Side-chain swaps in a minibinder against a Clostridium restriction endonuclease S subunit

A phenylalanine on the target's last helix sat in the middle of the binding site, where both helices of the minibinder met it. The target was the S subunit of a Clostridium restriction endonuclease, possibly a single domain of it. All structures and changes in binding were computed predictions, and none was measured in the lab.

Target sequence: MFGDPALNPKGWEKGKIADIVIKTQYGTGSKADEKNGEFKVLRMNNITYNGQWDFSSMKYVDLDEKEQEKYLVYKGEVLFNRTNSKELVGKTAVYKEEEPMAYAGYLVKAIPNERANGEFISTYMNSKYIKSRLLNMAKNIVGMANINAEEFKKIDVYIPPIELQNQFADFVKQVDKLKFEMQNSL

Starting binder: SRRLIKKYFDLKRKGFELAASFYNAGNPESAKVVLEYSGRNMSEDLVKLTKVIIKKIENGDDDD

Predicted complex (target, then binder):
Amino acid sequence: MFGDPALNPKGWEKGKIADIVIKTQYGTGSKADEKNGEFKVLRMNNITYNGQWDFSSMKYVDLDEKEQEKYLVYKGEVLFNRTNSKELVGKTAVYKEEEPMAYAGYLVKAIPNERANGEFISTYMNSKYIKSRLLNMAKNIVGMANINAEEFKKIDVYIPPIELQNQFADFVKQVDKLKFEMQNSL
Amino acid sequence: SRRLIKKYFDLKRKGFELAASFYNAGNPESAKVVLEYSGRNMSEDLVKLTKVIIKKIENGDDDD
Repeated sequence: MFGDPALNPKGWEKGKIADIVIKTQYGTGSKADEKNGEFKVLRMNNITYNGQWDFSSMKYVDLDEKEQEKYLVYKGEVLFNRTNSKELVGKTAVYKEEEPMAYAGYLVKAIPNERANGEFISTYMNSKYIKSRLLNMAKNIVGMANINAEEFKKIDVYIPPIELQNQFADFVKQVDKLKFEMQNSL
Repeated sequence: SRRLIKKYFDLKRKGFELAASFYNAGNPESAKVVLEYSGRNMSEDLVKLTKVIIKKIENGDDDD
């Protein structure tokens, strides 16, 4: 209930995804190979519905130096699935591996600026609110839905202080650690 | 197991405190996002932990 200006003197900031990312970049159109290539390539099926990574089925691609400048994803950067069924479009994950990978054209890379943590962006994109909005935008689509980079950048977001976003990212890390400890104990 | 139970509930409390911090900073949508994340990602862990505790009680095991 935040329509009352007197109740929001702390100035939580309403913005758009564009206000918290440095740039977006579509992935490579290069054809992925089942076995050969210098780089693993992330595709739409490598992001789970809940924003986790599934590396169980990877393909490969070669990229020249110019292509590597555009089509590699590095630790801390965000990948957004722009094309999928209407129920699955918008899946988002933070890349966390030390070695860079390529990413395919159905994914958009988003590089957070100093006002945002990638984990916050990813979790927000996977929220019920955003998933419901994306599904509603695509309710009459038959086949593949698409959300281009410009539409992604126009998604409304309330931008919390970066300190709170970082505390959330640490919370996410601790949840992952607990899950790992329980898996090894149970 | 008592160590893991404490860890679980300490972390669950931290999630609620973090959501309150977002709310108090005037960001209720982010507070909801945090609560949604915690509920979704920690619910199965509680079930697993509960099963382990019940099994240890049934066996009389005291390993914490």

That phenylalanine, target Phe171, lay in a nonpolar strip running from Pro160 through Phe168, Val175 and Leu178 to Met182 and Leu186. Each round was made from, and compared with, the working design, meaning the best variant up to that point.

Round 1. Asn27Ile, in the loop between the binder's helices, left predicted affinity about the same. The asparagine had rested against target Pro160, and the isoleucine kept that contact while also reaching target Trp12. The added nonpolar contact brought no clear benefit, so the starting binder remained the working design.

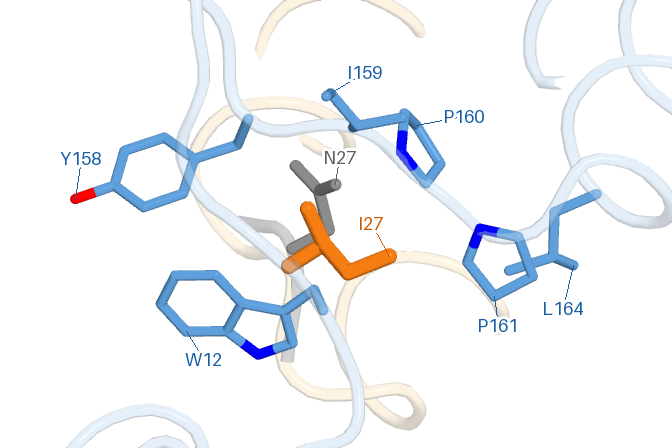
Asn27Ile near target Trp12 and Pro160, with the old side chain in gray, the new one in orange and target residues in blue. Throughout, dashed lines are the polar contacts of just the one model drawn; only those that persist from model to model count as bonds in the text.

Round 2. Asn27Gln, at the same loop position, was predicted to bind more tightly. Glutamine lay against target Pro160 just as asparagine had, so the contacts did not explain the gain. Its extra methylene may have put the amide, which isoleucine lacks, within easier reach of the target backbone. The swap was carried forward.

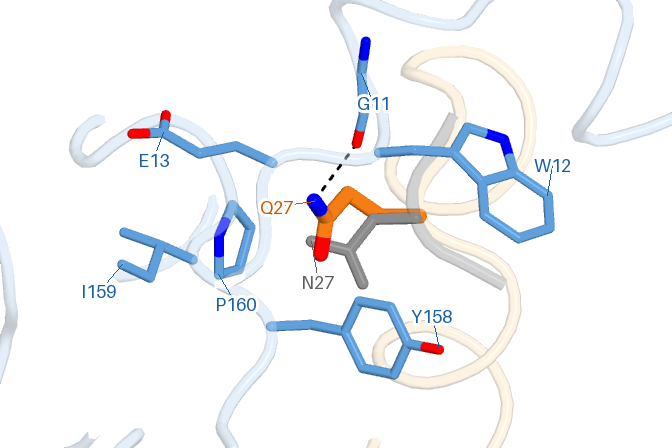
Asn27Gln beside target Gly11, Trp12 and Pro160.

Round 3. With Leu11Phe in the first helix and Ser30Asp in the second, predicted binding was far weaker. Binder Leu11 had nestled among target Phe171, Gln174, Val175 and Leu178, while binder Ser30 had touched target Phe120. The variant could not be placed reliably on the target. An oversized ring or a charge against an aromatic surface could each have been responsible, but their effects could not be separated. Both swaps were dropped.

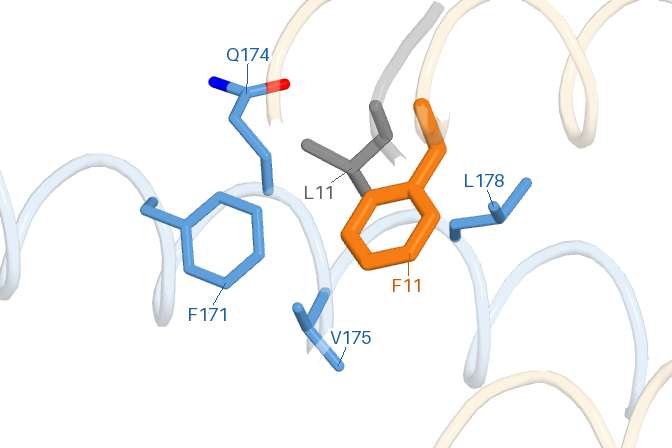
Leu11Phe among target Phe171, Gln174, Val175 and Leu178.

Round 4. Arg40Pro, in the second helix, was predicted to bind much worse. The arginine had hydrogen-bonded to target Asn50, despite lying near the like charge of target Lys131, whereas proline made no lasting contact. Proline also lacks the backbone amide hydrogen that a helix relies on, so it probably disturbed the helix as well. The working design kept Arg40.

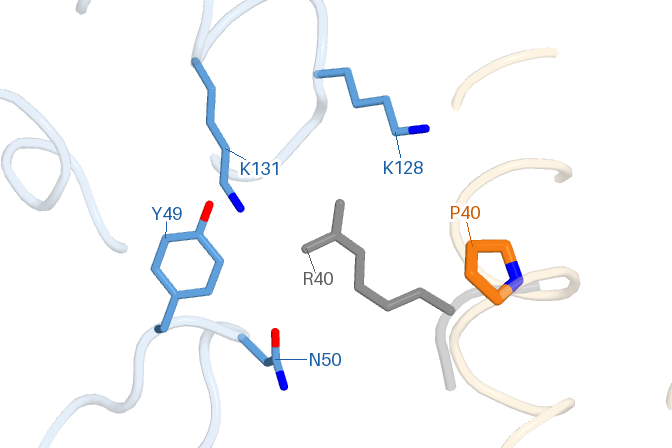
Arg40Pro with target Asn50, Lys128 and Lys131.

Round 5. After Gly15Tyr in the first helix, predicted affinity was far lower. The glycine had only grazed target Phe171; the tyrosine pressed against it, and new contacts appeared elsewhere, including binder Phe22 with target Phe120. These additions did not account for the loss. A large ring in place of a hydrogen may have strained the close fit around Phe171. Glycine was retained.

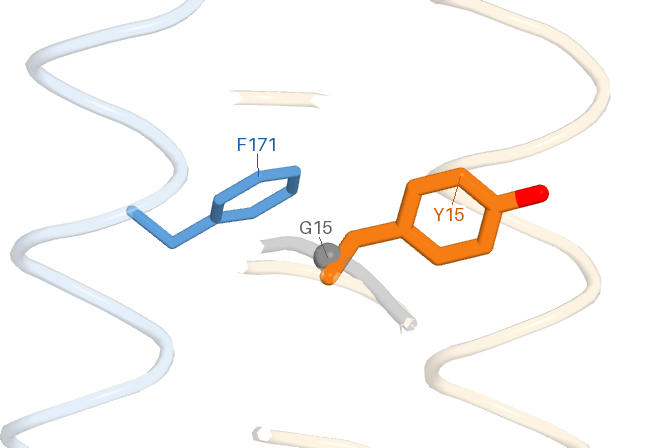
Gly15Tyr next to target Phe171.

Round 6. Tyr8Val in the first helix, together with Asn41Glu in the second, made little difference to predicted binding. Valine kept the tyrosine's contact with target Leu178 and added Met182. Binder Asn41 had made a backbone hydrogen bond to target Lys179, while the glutamate formed a salt bridge with that lysine and leaned on target Val175. The swaps could have been neutral individually or could have cancelled, and the pair was not adopted.

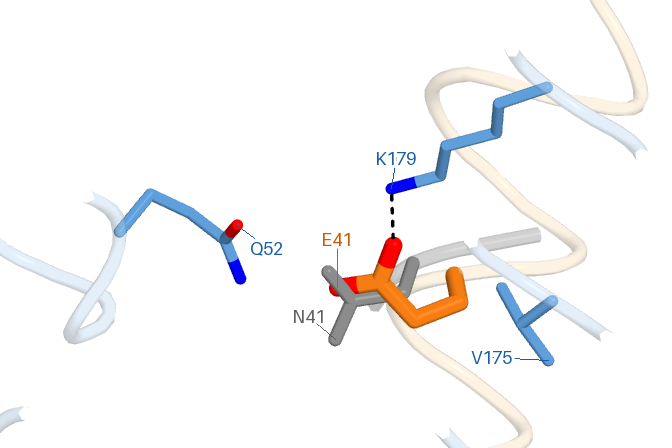
Asn41Glu with target Gln52, Val175 and Lys179.

Round 7. Tyr23Asn, late in the first helix, was predicted to bind about as well as the working design. Both side chains touched target Phe2, and binder Phe22 picked up target Phe120. The aromatic ring therefore seemed dispensable at this edge of the site, but with nothing gained, the tyrosine stayed.

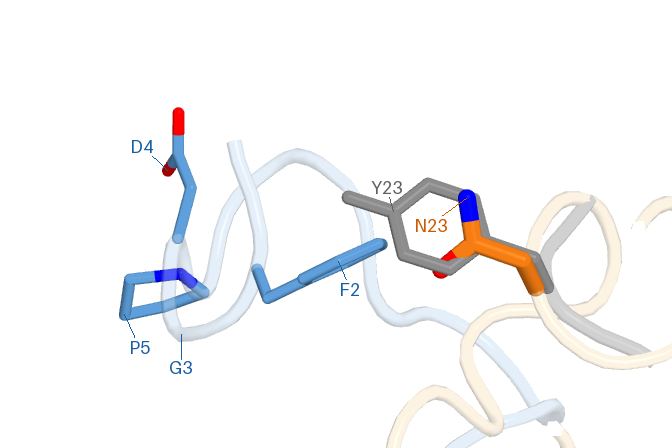
Tyr23Asn beside target Phe2, Gly3, Asp4 and Pro5.

Round 8. With Asn41Glu alone, predicted binding was stronger. The backbone hydrogen bond to target Lys179 again gave way to a salt bridge and a contact with target Val175. Binder Arg40 also settled against target Asn50, and binder Leu46 against target Leu178. Glutamate appeared to suit this boundary, offering methylenes to the valine and a negative charge to the lysine. The comparison with round 6 suggested that Tyr8Val had offset the benefit. Glu41 joined the working design.

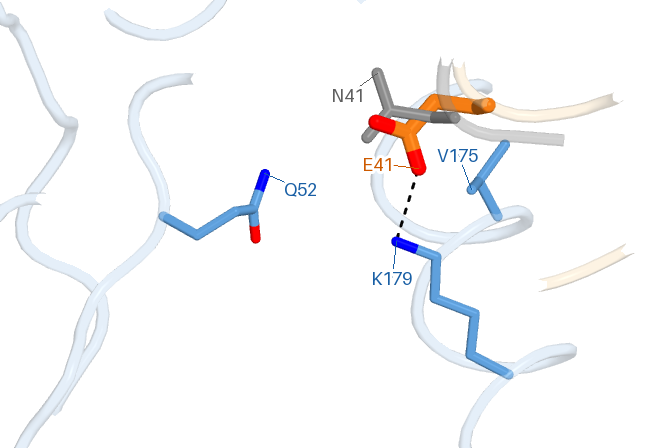
Asn41Glu near target Gln52, Val175 and Lys179.

Round 9. Tyr37Ile, in the second helix, was predicted to bind far more weakly. The tyrosine had sat among target Thr123, Phe168, Phe171 and Val172, and isoleucine kept these partners except for trading Val172 for Val175. Along the same binder helix, Ser30, Arg40 and Glu41 lost their packing against target Phe120, Asn50 and Val175, respectively, and Arg40 came near the positive charge of target Lys128. The shorter, branched side chain probably filled this aromatic hollow poorly and let the helix shift. The swap was discarded.

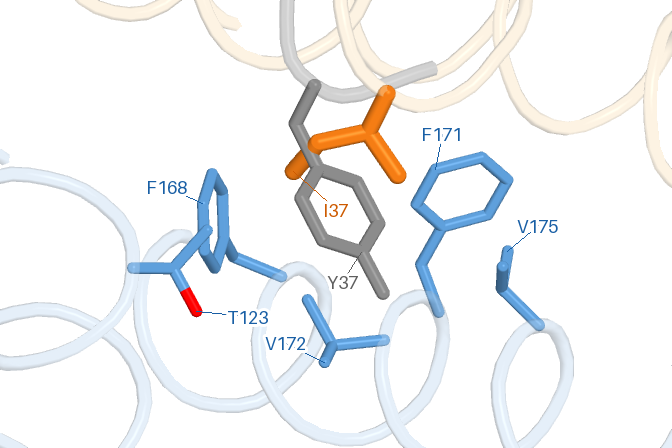
Tyr37Ile among target Thr123, Phe168, Phe171, Val172 and Val175.

Round 10. Thr50Ile, farther along the second helix, left predicted affinity essentially unchanged. Threonine had only brushed target Met182, whereas isoleucine made fuller contact with it, and binder Tyr8 reached it too. However, binder Lys14 lost a hydrogen bond to target Gln174, and binder Leu46 parted from target Leu178. Gains and losses may have balanced, and Thr50 remained.

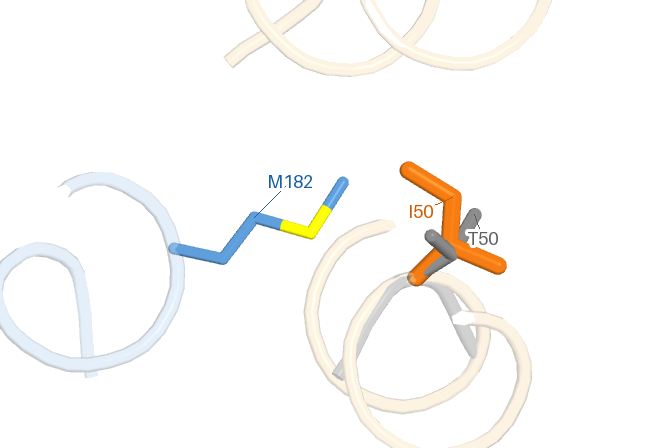
Thr50Ile next to target Met182.

Round 11. For Val52Lys, toward the end of the second helix, predicted binding was about level. Lysine preserved the valine's contact with target Leu186, presumably through its hydrocarbon stem. New interactions included a salt bridge from binder Asp45 to target Lys179 and a hydrogen bond from binder Lys56 to the backbone of target Ser185. This end of the site seemed to tolerate a charge without rewarding it, and the valine was kept.

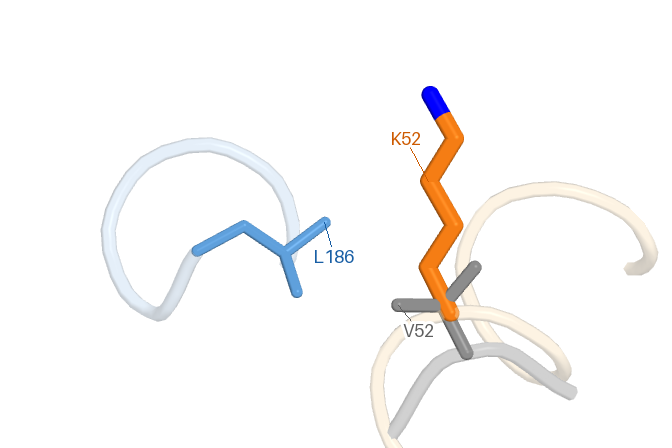
Val52Lys beside target Leu186.

Round 12. Glu41Asp was predicted to bind worse. Aspartate has the same charge but is a methylene shorter, and it held neither the salt bridge to target Lys179 nor the contact with target Val175. Binder Asp45 and Met42 took over those respective partners, while binder Ser38 lost target Phe171. Since glutamate had also outperformed asparagine, reach appeared to matter here, and charge alone seemed insufficient. Glu41 stayed in the working design.

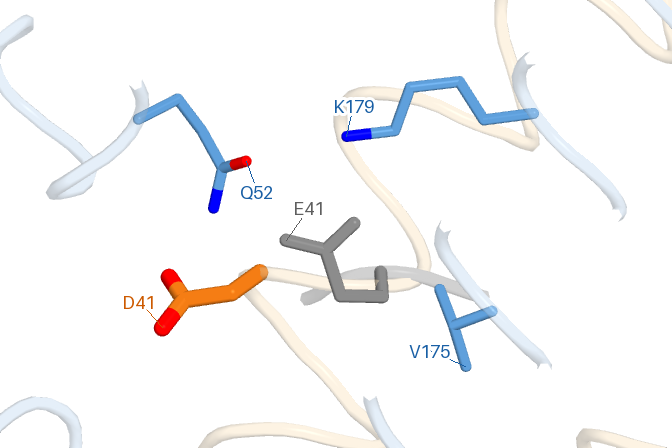
Glu41Asp with target Gln52, Val175 and Lys179.

Round 13. When Leu18Phe in the first helix was combined with Glu44Phe in the second, predicted affinity was lower. Binder Leu18 had fitted against target Gln167, Phe168 and Phe171, and its replacement no longer touched Phe168. Binder position 44 only skimmed target Asn50 with either side chain. Contacts also shifted near the binder's N terminus, where Lys7 lost target Leu178. A poorly seated ring at position 18 was a plausible cause, though neither swap was tested alone. Both were set aside.

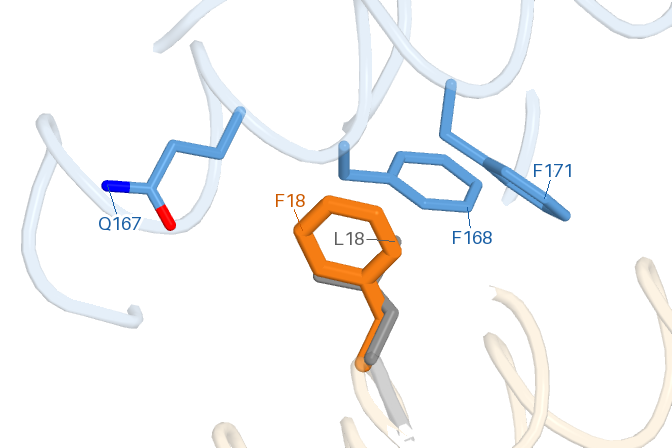
Leu18Phe among target Gln167, Phe168 and Phe171.

Round 14. Ser30Thr, early in the second helix, had no appreciable effect on predicted binding. Threonine kept the serine's contact with target Phe120 and, being a methyl group larger, also reached target Tyr158 and Pro160. At the other end of the site, binder Leu4 and Lys7 gave up contacts while Tyr8 gained some. There seemed to be room for either small hydroxyl side chain, and serine was retained.

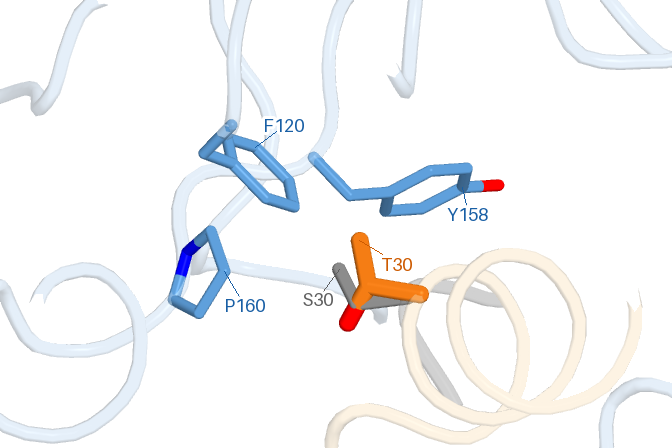
Ser30Thr near target Phe120, Tyr158 and Pro160.

Round 15. Leu49Ile, in the second helix, was predicted to bind about as tightly as the working design. Both isomers lay against target Met182 and Gln183, and isoleucine additionally touched target Leu186. Their similar size and nonpolar character probably mattered more than where they branched. The working design did not change.

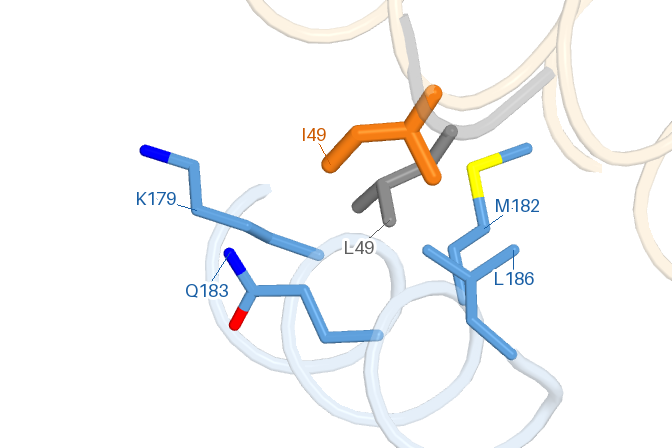
Leu49Ile with target Met182, Gln183 and Leu186.

Round 16. With Asp45Leu and Lys48Leu, a turn apart on the second helix, predicted affinity was higher. The aspartate had scarcely reached target Lys179, and the lysine had lacked a consistent partner. Binder Leu45 now covered target Leu178, Lys179 and Met182, while Leu48 met target Met182 and Gln183. Binder Glu44 gained a salt bridge to target Lys179, although binder Leu46 lost contacts. Replacing charges with leucines likely buried more of the nonpolar strip, but neither swap could be credited alone. Both were carried forward.

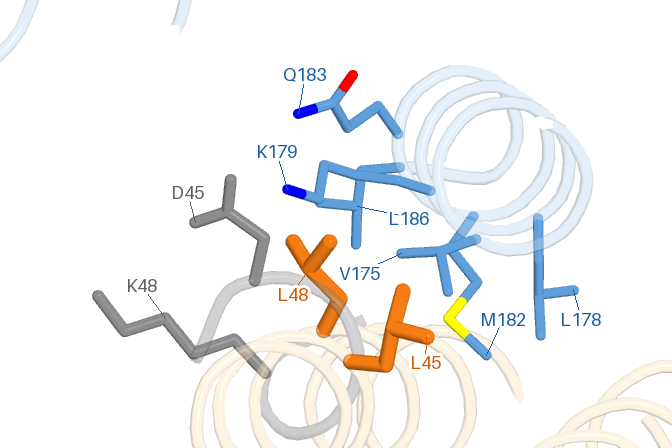
Asp45Leu and Lys48Leu near target Leu178, Lys179, Met182 and Gln183, with the old binder laid onto the new pose.

The best design overall combined Asn27Gln, Asn41Glu, Asp45Leu and Lys48Leu. It was predicted to bind far more tightly than the starting binder, and its interface was modelled with confidence.

Final binder: SRRLIKKYFDLKRKGFELAASFYNAGQPESAKVVLEYSGREMSELLVLLTKVIIKKIENGDDDD

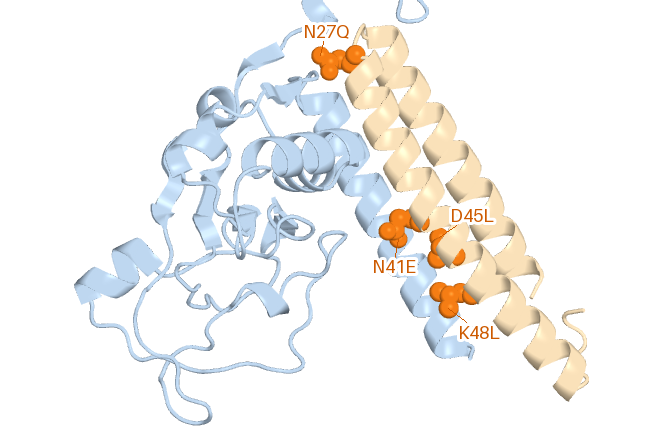
The final complex, with the target in pale blue, the binder in pale orange and side chains that differ from the start as orange spheres.

The predictions favored a closely fitted nonpolar center around target Phe168, Phe171 and Val175, with tyrosine at binder position 37 and glycine at 15. Leucines at binder positions 11 and 18 completed that center, though they were varied only in paired swaps. Toward target Met182, the favored binder extended its nonpolar face with leucines at 45 and 48, next to a glutamate at 41 long enough to reach target Lys179. In the binder's loop, glutamine was preferred at 27, and in the final model it hydrogen-bonded to the backbone of target Gly11.

Binder positions 23, 30, 49, 50 and 52 each accepted an alternative without predicted benefit, so extra contacts alone were a poor guide. The predictions argued against a bulky ring at binder position 15, a smaller branched side chain at 37, a helix-breaking proline at 40 and a shortened acid at 41.